# Substitutions in a nanobody against a RelE/StbE family toxin

The target is the type II toxin-antitoxin system mRNA interferase toxin, RelE/StbE family, from Roseateles aquatilis.

Target sequence: MPAPRSVEWEESAEDLLAEILWRIRCDNEIAAERLNDDILSKLSIAACFPALYRESRRIEGAREIVVRPNFFVVYQVMPATIRVIDVVHARRDWPNPPAPSH

Starting nanobody, numbered sequentially along the chain: QVQLQESGGGLVQPGGSLRLSCAASGDTSRIILVGWYRQAPGHQRELVAVKIRRGAARYTESVKGRFTISRDNARKMVYLQMNSLKPEDTAVYYCNALKRGGGGTRLIEFDYWGQGTQVTVSS

Folding the sequences together gives this model.
């Protein structure tokens, strides 16, 4: 069977993902685990079918996976990989990002 | 995969200082976030400090200005410098790590914990 593209992460996107999931987990472990699993599943699909998800209007040449209404992942398609370049969490029921003093 | 081992706990007088160490071994290259938690008898485990790679550290309010988390990636160490210790800081302190999964079975792996080190602040 043909191998799908591998998934790679820009360090800044990976750091942001980890922080978001960690914060969710502090309040709701089950929600964090479900989001964690859903992101992996959708990225695995994108690795197999890189053009499945919509094109980004923000970043030319990038695509967006809507994982939750207020949470999406931005990736670029490369010859052998898909590269996650951003994670966007638009908060409706989530506190604003913490003040720099926290 | 990743093993964490704390050290540096002990008995100290109020106002004193201790430095906790957390040695990481195994597949440490994908560790993204490290943290210190504590648990006093009869209480739930609570966050003390957390740090993402080269990002800013974050602290629970009761320890701000007194505790400092740091990483030494070359030595695969995480530290917690604890100054101006108070009796309410008495607890077992745990090191925790969060890493990216290597095999595609989990995106983020949350459950890497040390065994704990006791800190007792008493006159």
């Amino acid at each position: 069977m043909p191998a799908p593209r591998s998934v790679e992460w820009e360090e800044s996107a990976e750091d942001l993902l980890a922080e978001i999931l960690w914060r969710i987990r502090c309040d709701n472990e089950i929600a964090a685990e479900r989001l964690n699993d859903d992101i992996l599943s959708k990225l695995s699909i994108a690795a197999c079918f890189p053009a499945l998800y919509r094109e980004s209007r923000r970043i030319e040449g990038a695509r967006e996976i809507v994982v939750r209404p207020n949470f999406f992942v931005v990736y670029q398609v490369m010859p052998a990989t898909i590269r996650v370049i951003d994670v966007v969490h638009a908060r409706r029921d989530w506190p604003n990002p913490p003040a720099p003093s926290h | 995969q990743v093993q964490l081992q704390e050290s540096g706990g002990g008995l100290v007088q109020p106002g004193g200082s201790l430095r906790l160490s957390c040695a990481a071994s195994g597949d440490t290259s994908r560790i993204i976030l490290v943290g210190w938690y504590r648990q006093a008898p009869g209480h739930q485990r609570e966050l003390v400090a957390v740090k993402i790679r080269r990002g800013a550290a974050r602290y629970t309010e009761s320890v701000k200005g007194r505790f400092t988390i740091s990483r030494d990636n070359a030595r695969k160490m995480v530290y917690l410098q604890m100054n101006s210790l108070k009796p309410e800081d008495t607890a077992v302190y745990y090191c925790n790590a969060l890493k990216r999964g290597g095999g595609g079975t989990r995106l983020i792996e949350f459950d890497y914990w040390g065994q704990g080190t006791q800190v007792t602040v008493s006159s």

All structures and binding outcomes described here are computed predictions, and none has been measured.

## CDR1 and CDR2 along the target helix

The first variant carries I32->Y in the binder's CDR1, and the modelled interaction gets much weaker. In the parent sequence, I32 rests against target E14, D15 and A18. With tyrosine there is no reliable placement of the nanobody, so new contacts cannot be read, but the large ring may not fit so close to the helix. I32 stays.

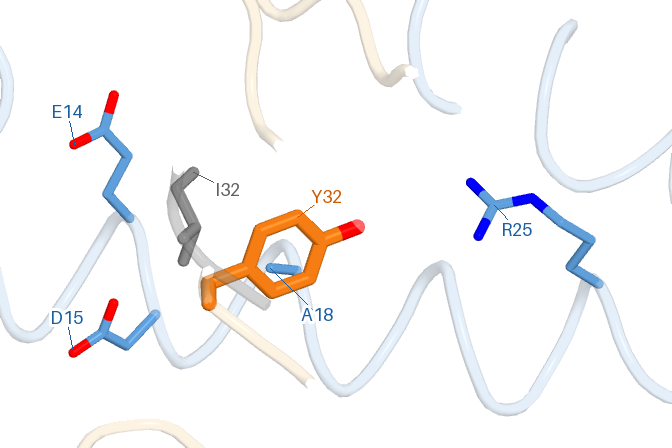
I32->Y, with the old side chain in gray, the new one in orange, and target E14, D15, A18 and R25 in blue. Only one of the repeated predictions is pictured each time, with dashes for its possible hydrogen bonds; a bond that most other predictions lack is treated as absent in the text.

In CDR2, R53->K is expected to hurt badly. The arginine lies against target E11 and D15 and forms salt bridges with E14 and D15, whereas the lysine variant yields no trustworthy complex. Since lysine keeps the positive charge, arginine's reach and broad hydrogen-bonding head probably matter here. R53 is retained.

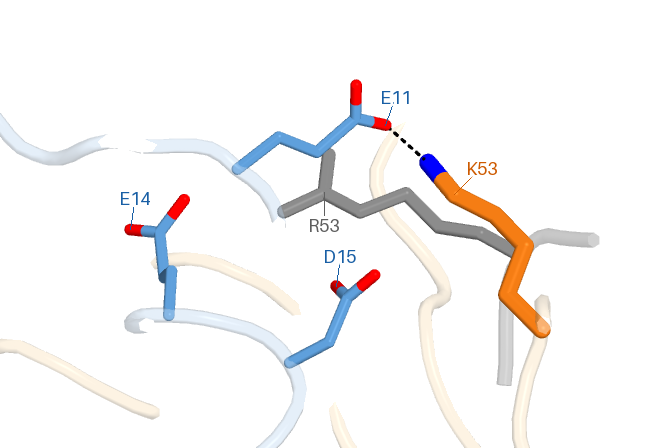
R53->K beside target E11, E14 and D15.

With I32->L in CDR1, the modelled interaction gets stronger. Leucine keeps the packing against target E14 and A18 and gives up that with D15. It is the same size as isoleucine but branches farther from the backbone, which suggests that the gain comes from shape. This variant becomes the parent sequence.

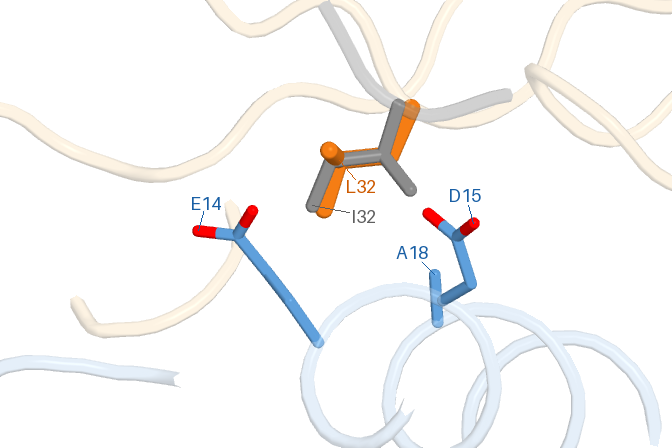
I32->L beside target E14, D15 and A18.

The same exchange in CDR2, I52->L, is expected to hurt. Isoleucine touches target D15 and E19, while leucine holds only E19, and elsewhere binder R106 loses its salt bridge to target E33. Position 52 may prefer a side chain that branches next to the backbone. The substitution is dropped.

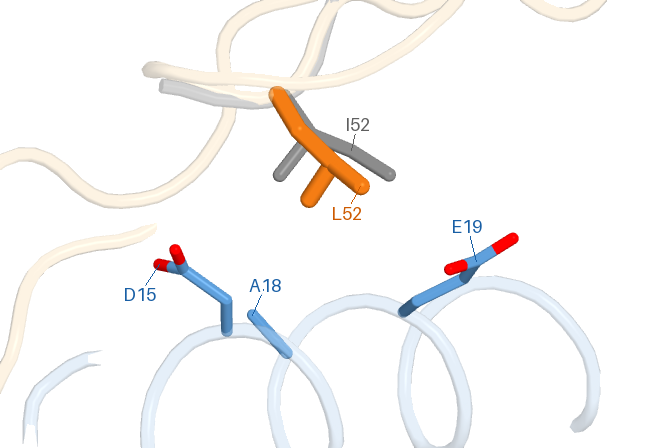
I52->L with target D15, A18 and E19.

The next variant combines I52->V and R58->Y in CDR2 with R106->K in CDR3, and the modelled interaction strengthens. V52 preserves the packing against target D15 and E19, and K106 preserves the salt bridges to target E33 and D37. In the parent sequence, R58 touches target W22 but sits near the like charge of R23. Tyrosine instead hydrogen-bonds to target E19 and R23 and lies against them, W22, and the stretch from P98 to P100.

Trading repulsion for a broad contact plausibly explains the gain, although no substitution is tested separately. Binder R100 stops packing against target E14. All three substitutions enter the parent sequence.

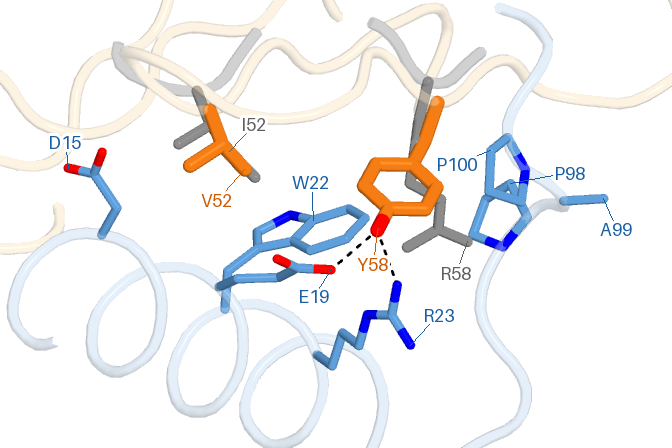
R58->Y and I52->V with target D15, E19, W22, R23 and P98 to P100.

G55->R in CDR2 leaves the modelled interaction about the same. Glycine has no lasting contact, whereas arginine reaches target D15 and E19 and forms a salt bridge with E19. However, binder Y58 loses its hydrogen bond and packing with that same glutamate, so gain and loss may cancel. The parent sequence keeps G55.

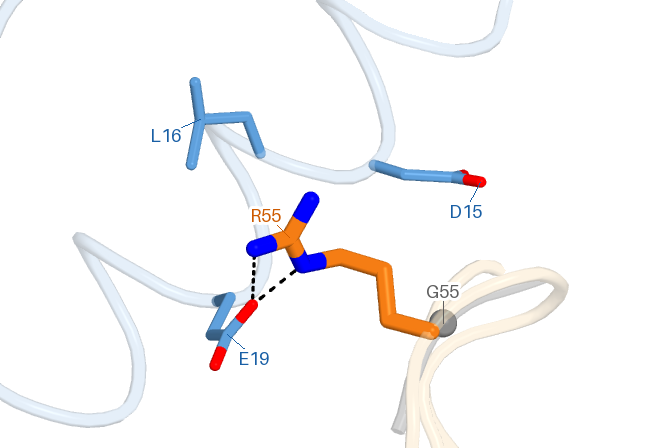
G55->R near target D15, L16 and E19.

Together, R53->G, R54->L and Y58->L in CDR2 are expected to hurt severely. Between them, the parent arginines form salt bridges with target E11, E14 and D15, while G53 and L54 merely graze D15. L58 still meets target W22 and P98 but cannot make tyrosine's hydrogen bonds. Removing so many polar partners from an acidic surface is the likely cause, and the variant is discarded.

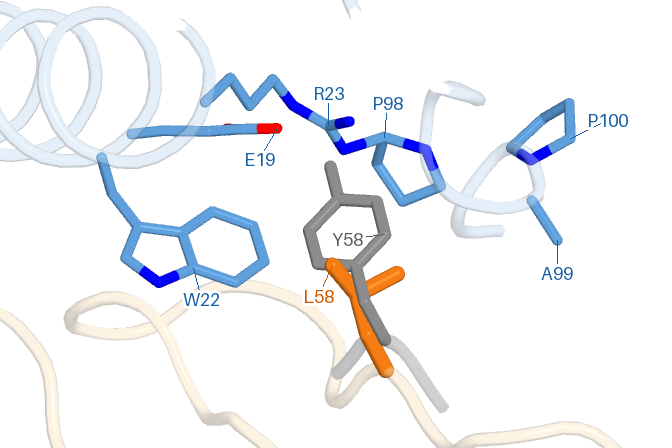
Y58->L with target E19, W22, R23 and P98 to P100.

## CDR3 and the neighbouring loops

When CDR3 receives G104->T, L107->F and F110->L, the modelled interaction becomes far weaker. T104, like glycine, only skims the target. L107 sits against target W9, L17 and I39, whereas F107 leaves I39 and spreads toward E14, A18 and L21. F110 covers target L21, R25, E33 and N36, but L110 makes no stable contact. Binder K106 also loses its salt bridge to target D37. The new contacts apparently cannot replace the original fit, and the parent sequence stands.

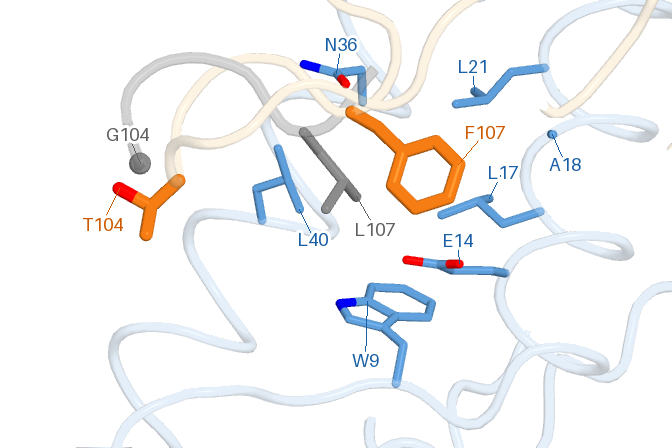
L107->F and G104->T with target W9, E14, L17, A18, L21, N36 and L40.

A variant spanning all three CDRs, with L32->F, R54->N and D111->H, is expected to hurt greatly. In the parent sequence, L32 touches target E14 and A18, R54 pairs with target E11 and D15, and D111 pairs with target R25. The variant's placement is too uncertain to give contacts. A ring at position 32 recalls the earlier tyrosine, but the lost charges could matter as much. Nothing is carried forward.

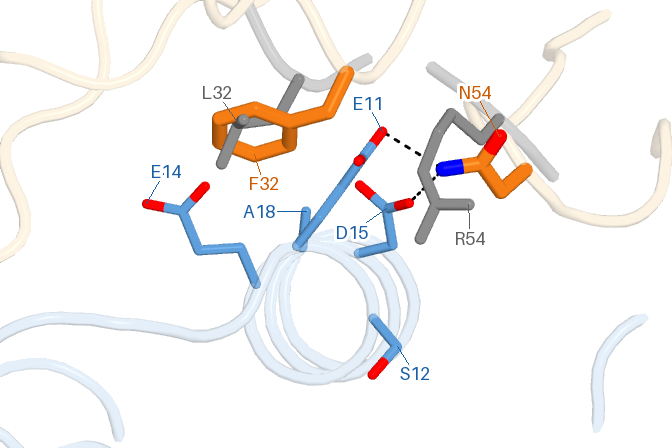
L32->F and R54->N with target E11, S12, E14, D15 and A18.

Combining A57->S in CDR2 with L98->K and T105->Y in CDR3 weakens the modelled interaction sharply. S57 loses the backbone hydrogen bond that alanine makes with target S101, and Y105 stays as peripheral as threonine. K98 presses against target W22, which leucine only brushes, while binder Y37 loses its hydrogen bond to that tryptophan. A charge may be poorly tolerated in this nonpolar setting, though its effect is not isolated. The variant is set aside.

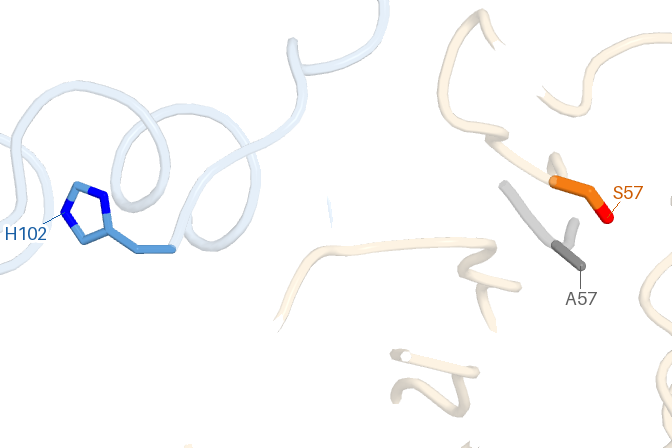
A57->S near target H102.

With V52->R and Y58->R in CDR2 and K106->R in CDR3, the modelled interaction gets much weaker. R52 keeps valine's packing partners, and both it and R58 form salt bridges with target E19. Yet R58 gives up tyrosine's broad contact and approaches the like charge of target R23, R106 pairs with target E33 but not D37, and the nanobody shifts position. The added salt bridges seem unable to pay for a disturbed fit. The parent sequence is unchanged.

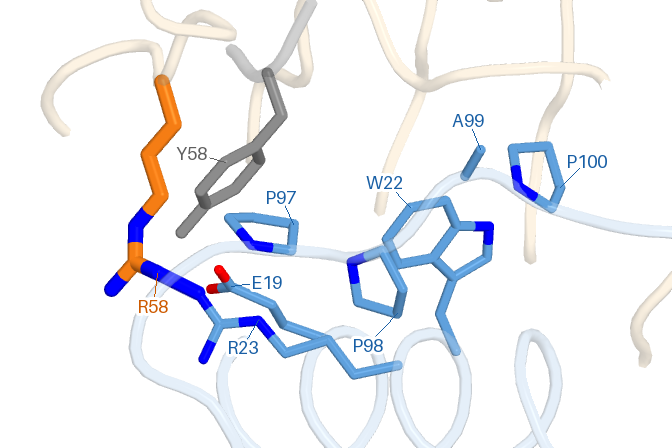
Y58->R with target E19, W22, R23 and P97 to P100.

The substitutions L33->I, R54->K and L107->Y, one in each CDR, are expected to hurt considerably. I33 keeps the contact with target W22 and adds A18. K54 loses arginine's salt bridges to target E11 and D15, and Y107 leaves target W9, L17 and I39 for L40. Either the shorter cation or the displaced hydrophobic anchor could be responsible. None of the three is kept.

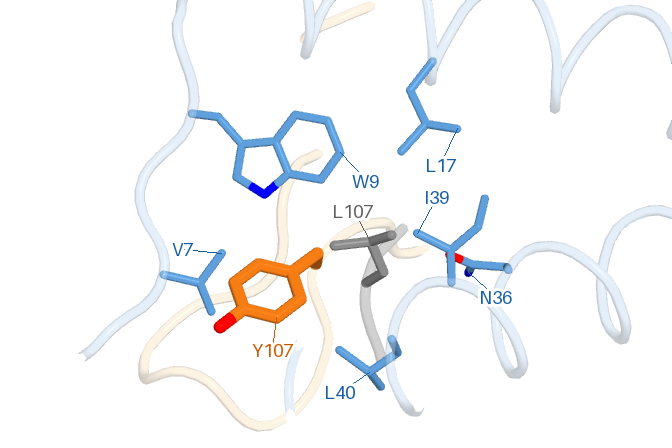
L107->Y with target V7, W9, L17, N36, I39 and L40.

Next come L33->A, R54->Y and F110->Y, again one per CDR, and the modelled interaction is far weaker. No dependable complex emerges, so any explanation rests on the old contacts. Alanine offers less surface to target W22, Y54 has no charge for target E11 and D15, and Y110 adds a hydroxyl where phenylalanine fits against target L21, R25, E33 and N36. The parent sequence remains as it is.

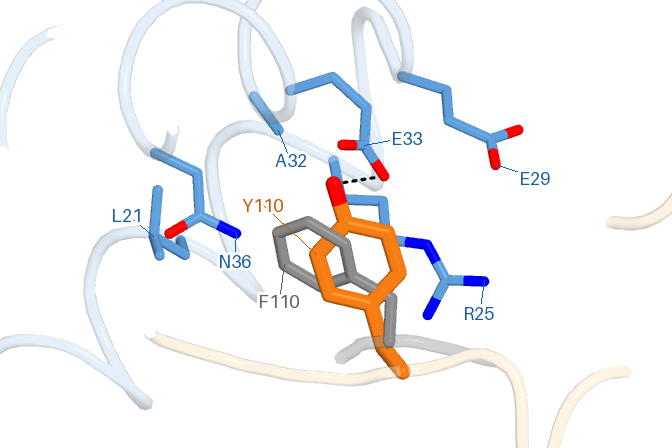
F110->Y with target L21, R25, E29, A32, E33 and N36.

## Around target W22 and E19

A variant with S29->D in CDR1, G55->R in CDR2 and L98->W in CDR3 is expected to help. Position 29 has no persistent target contact before or after. R55 adds packing against target D15, L16 and E19 and a salt bridge to E19. Where L98 only brushes target A18 and W22, the broad ring of W98 lies against L21, W22 and R25.

Because G55->R alone makes little difference to the same parent sequence, tryptophan filling spare room is an attractive explanation. A contribution from D29, or cooperation among the three, cannot be excluded. This variant becomes the parent sequence.

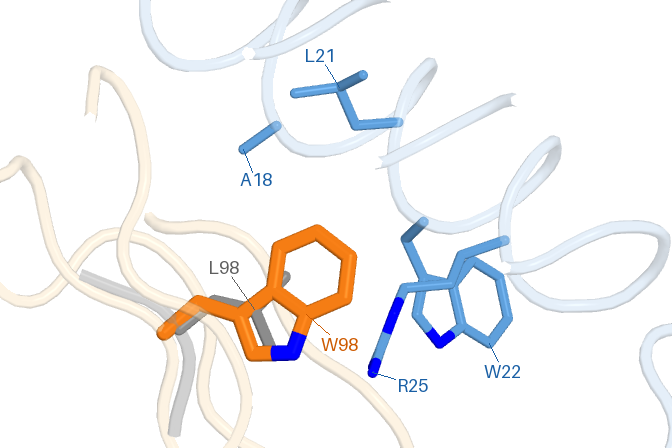
L98->W with target A18, L21, W22 and R25.

Introducing L33->W in CDR1 with V52->K and R54->A in CDR2 makes the modelled interaction much weaker. W33 extends from target W22 onto A18 and E19, but binder L32 loses its contact with A18 and binder Y37 its hydrogen bond to W22, which suggests crowding. K52 trades valine's packing for a salt bridge to target E19, and A54 gives up the salt bridge to target E11. The variant is dropped.

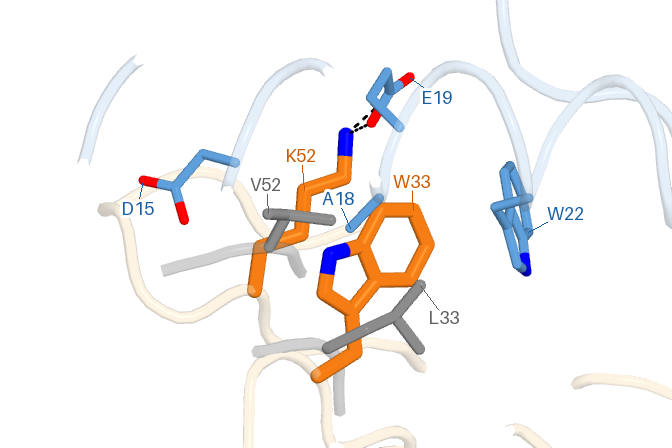
V52->K and L33->W with target D15, A18, E19 and W22.

R55->H in CDR2 is expected neither to help nor to hurt appreciably. Histidine covers the same target residues, D15, L16 and E19, with a hydrogen bond to E19 replacing the salt bridge. A full positive charge therefore seems unnecessary here. The parent sequence keeps R55.

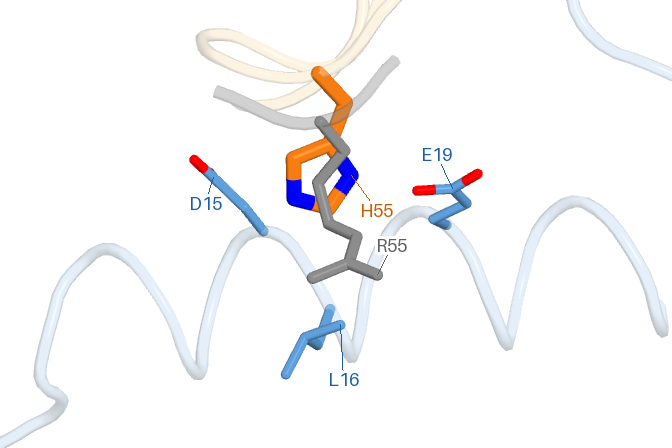
R55->H beside target D15, L16 and E19.

With V50->I and Y58->R in CDR2 and R100->Y in CDR3, the modelled interaction is essentially unchanged. I50 touches target W22 as valine does. In the current parent sequence, Y58 contacts only target W22 and P97, and R58 exchanges this for a salt bridge to E19, again near the like charge of R23. Y100 keeps the packing against target W9 and adds a hydrogen bond to it, while binder R30 takes over the salt bridge to target E14. These trades may balance, and the variant is not adopted.

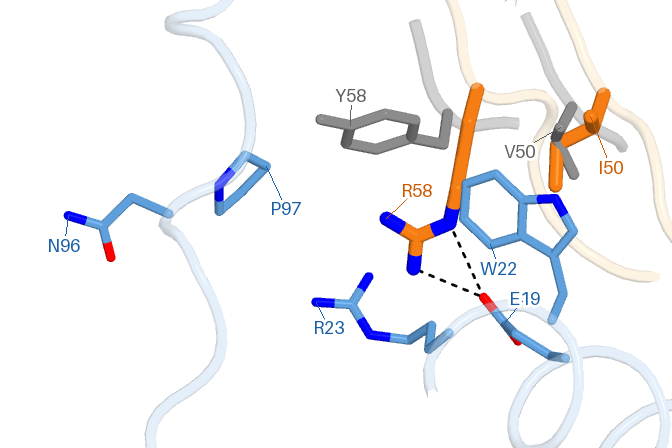
Y58->R and V50->I with target E19, W22, R23, N96 and P97.

The combination of L33->R in CDR1, R54->S in CDR2 and D111->T in CDR3 is expected to hurt heavily. It replaces a nonpolar partner of target W22 with a charged one and removes the side chains that pair with target E11 and R25. The nanobody cannot be placed with confidence, so the contacts do not show which change matters most. The parent sequence is retained.

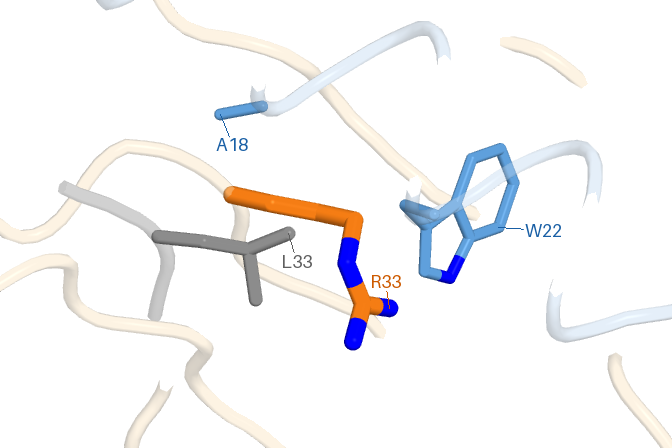
L33->R beside target A18 and W22.

## The whole interface

The best design carries S29->D, I32->L, I52->V, G55->R, R58->Y, L98->W and R106->K. Its modelled interaction is far stronger than that of the starting nanobody, and its interface is predicted with confidence.

Final sequence: QVQLQESGGGLVQPGGSLRLSCAASGDTDRILLVGWYRQAPGHQRELVAVKVRRRAAYYTESVKGRFTISRDNARKMVYLQMNSLKPEDTAVYYCNAWKRGGGGTKLIEFDYWGQGTQVTVSS

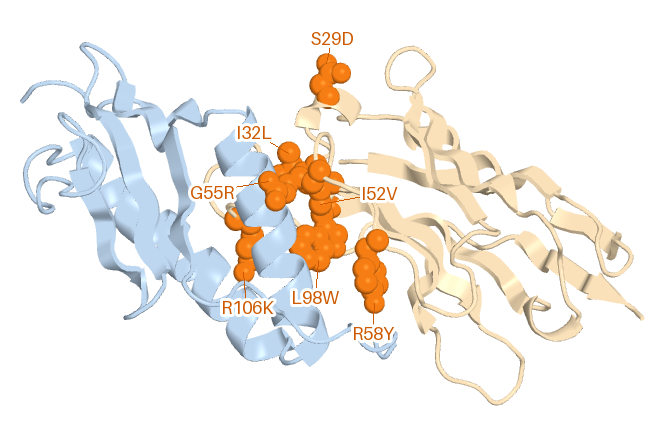
The final complex, with the target in pale blue, the binder in pale orange, and the side chains that differ from the start as orange spheres.

Opposite the target's acidic E11, E14 and D15, the predictions favor arginine at binder positions 53 and 54. The evidence is direct for R53, where even lysine is expected to hurt badly. Every variant that replaces R54 is also predicted to be much weaker, though each carries other substitutions. Binder R100, K106 and D111 complete the charge pairing, while position 55 accepts arginine or histidine.

Close against the helix, the predictions favor compact aliphatic side chains: leucine at binder position 32, and valine or isoleucine at 52. Around target W22, they favor nonpolar and aromatic packing from binder L33, L47, V50, Y58 and W98, with a hydrogen bond from framework Y37. In CDR3, L107, I108 and F110 cover the hydrophobic surface formed by target W9, L17, L21 and I39.

The predictions argue against a ring at binder position 32 and leucine at 52. Less certainly, because the substitutions come in groups, they disfavor long cations at 52, rings at 107, and replacing L33, F110 or D111. Overall, they favor new contacts that leave the neighbouring packing and charge pairs largely intact.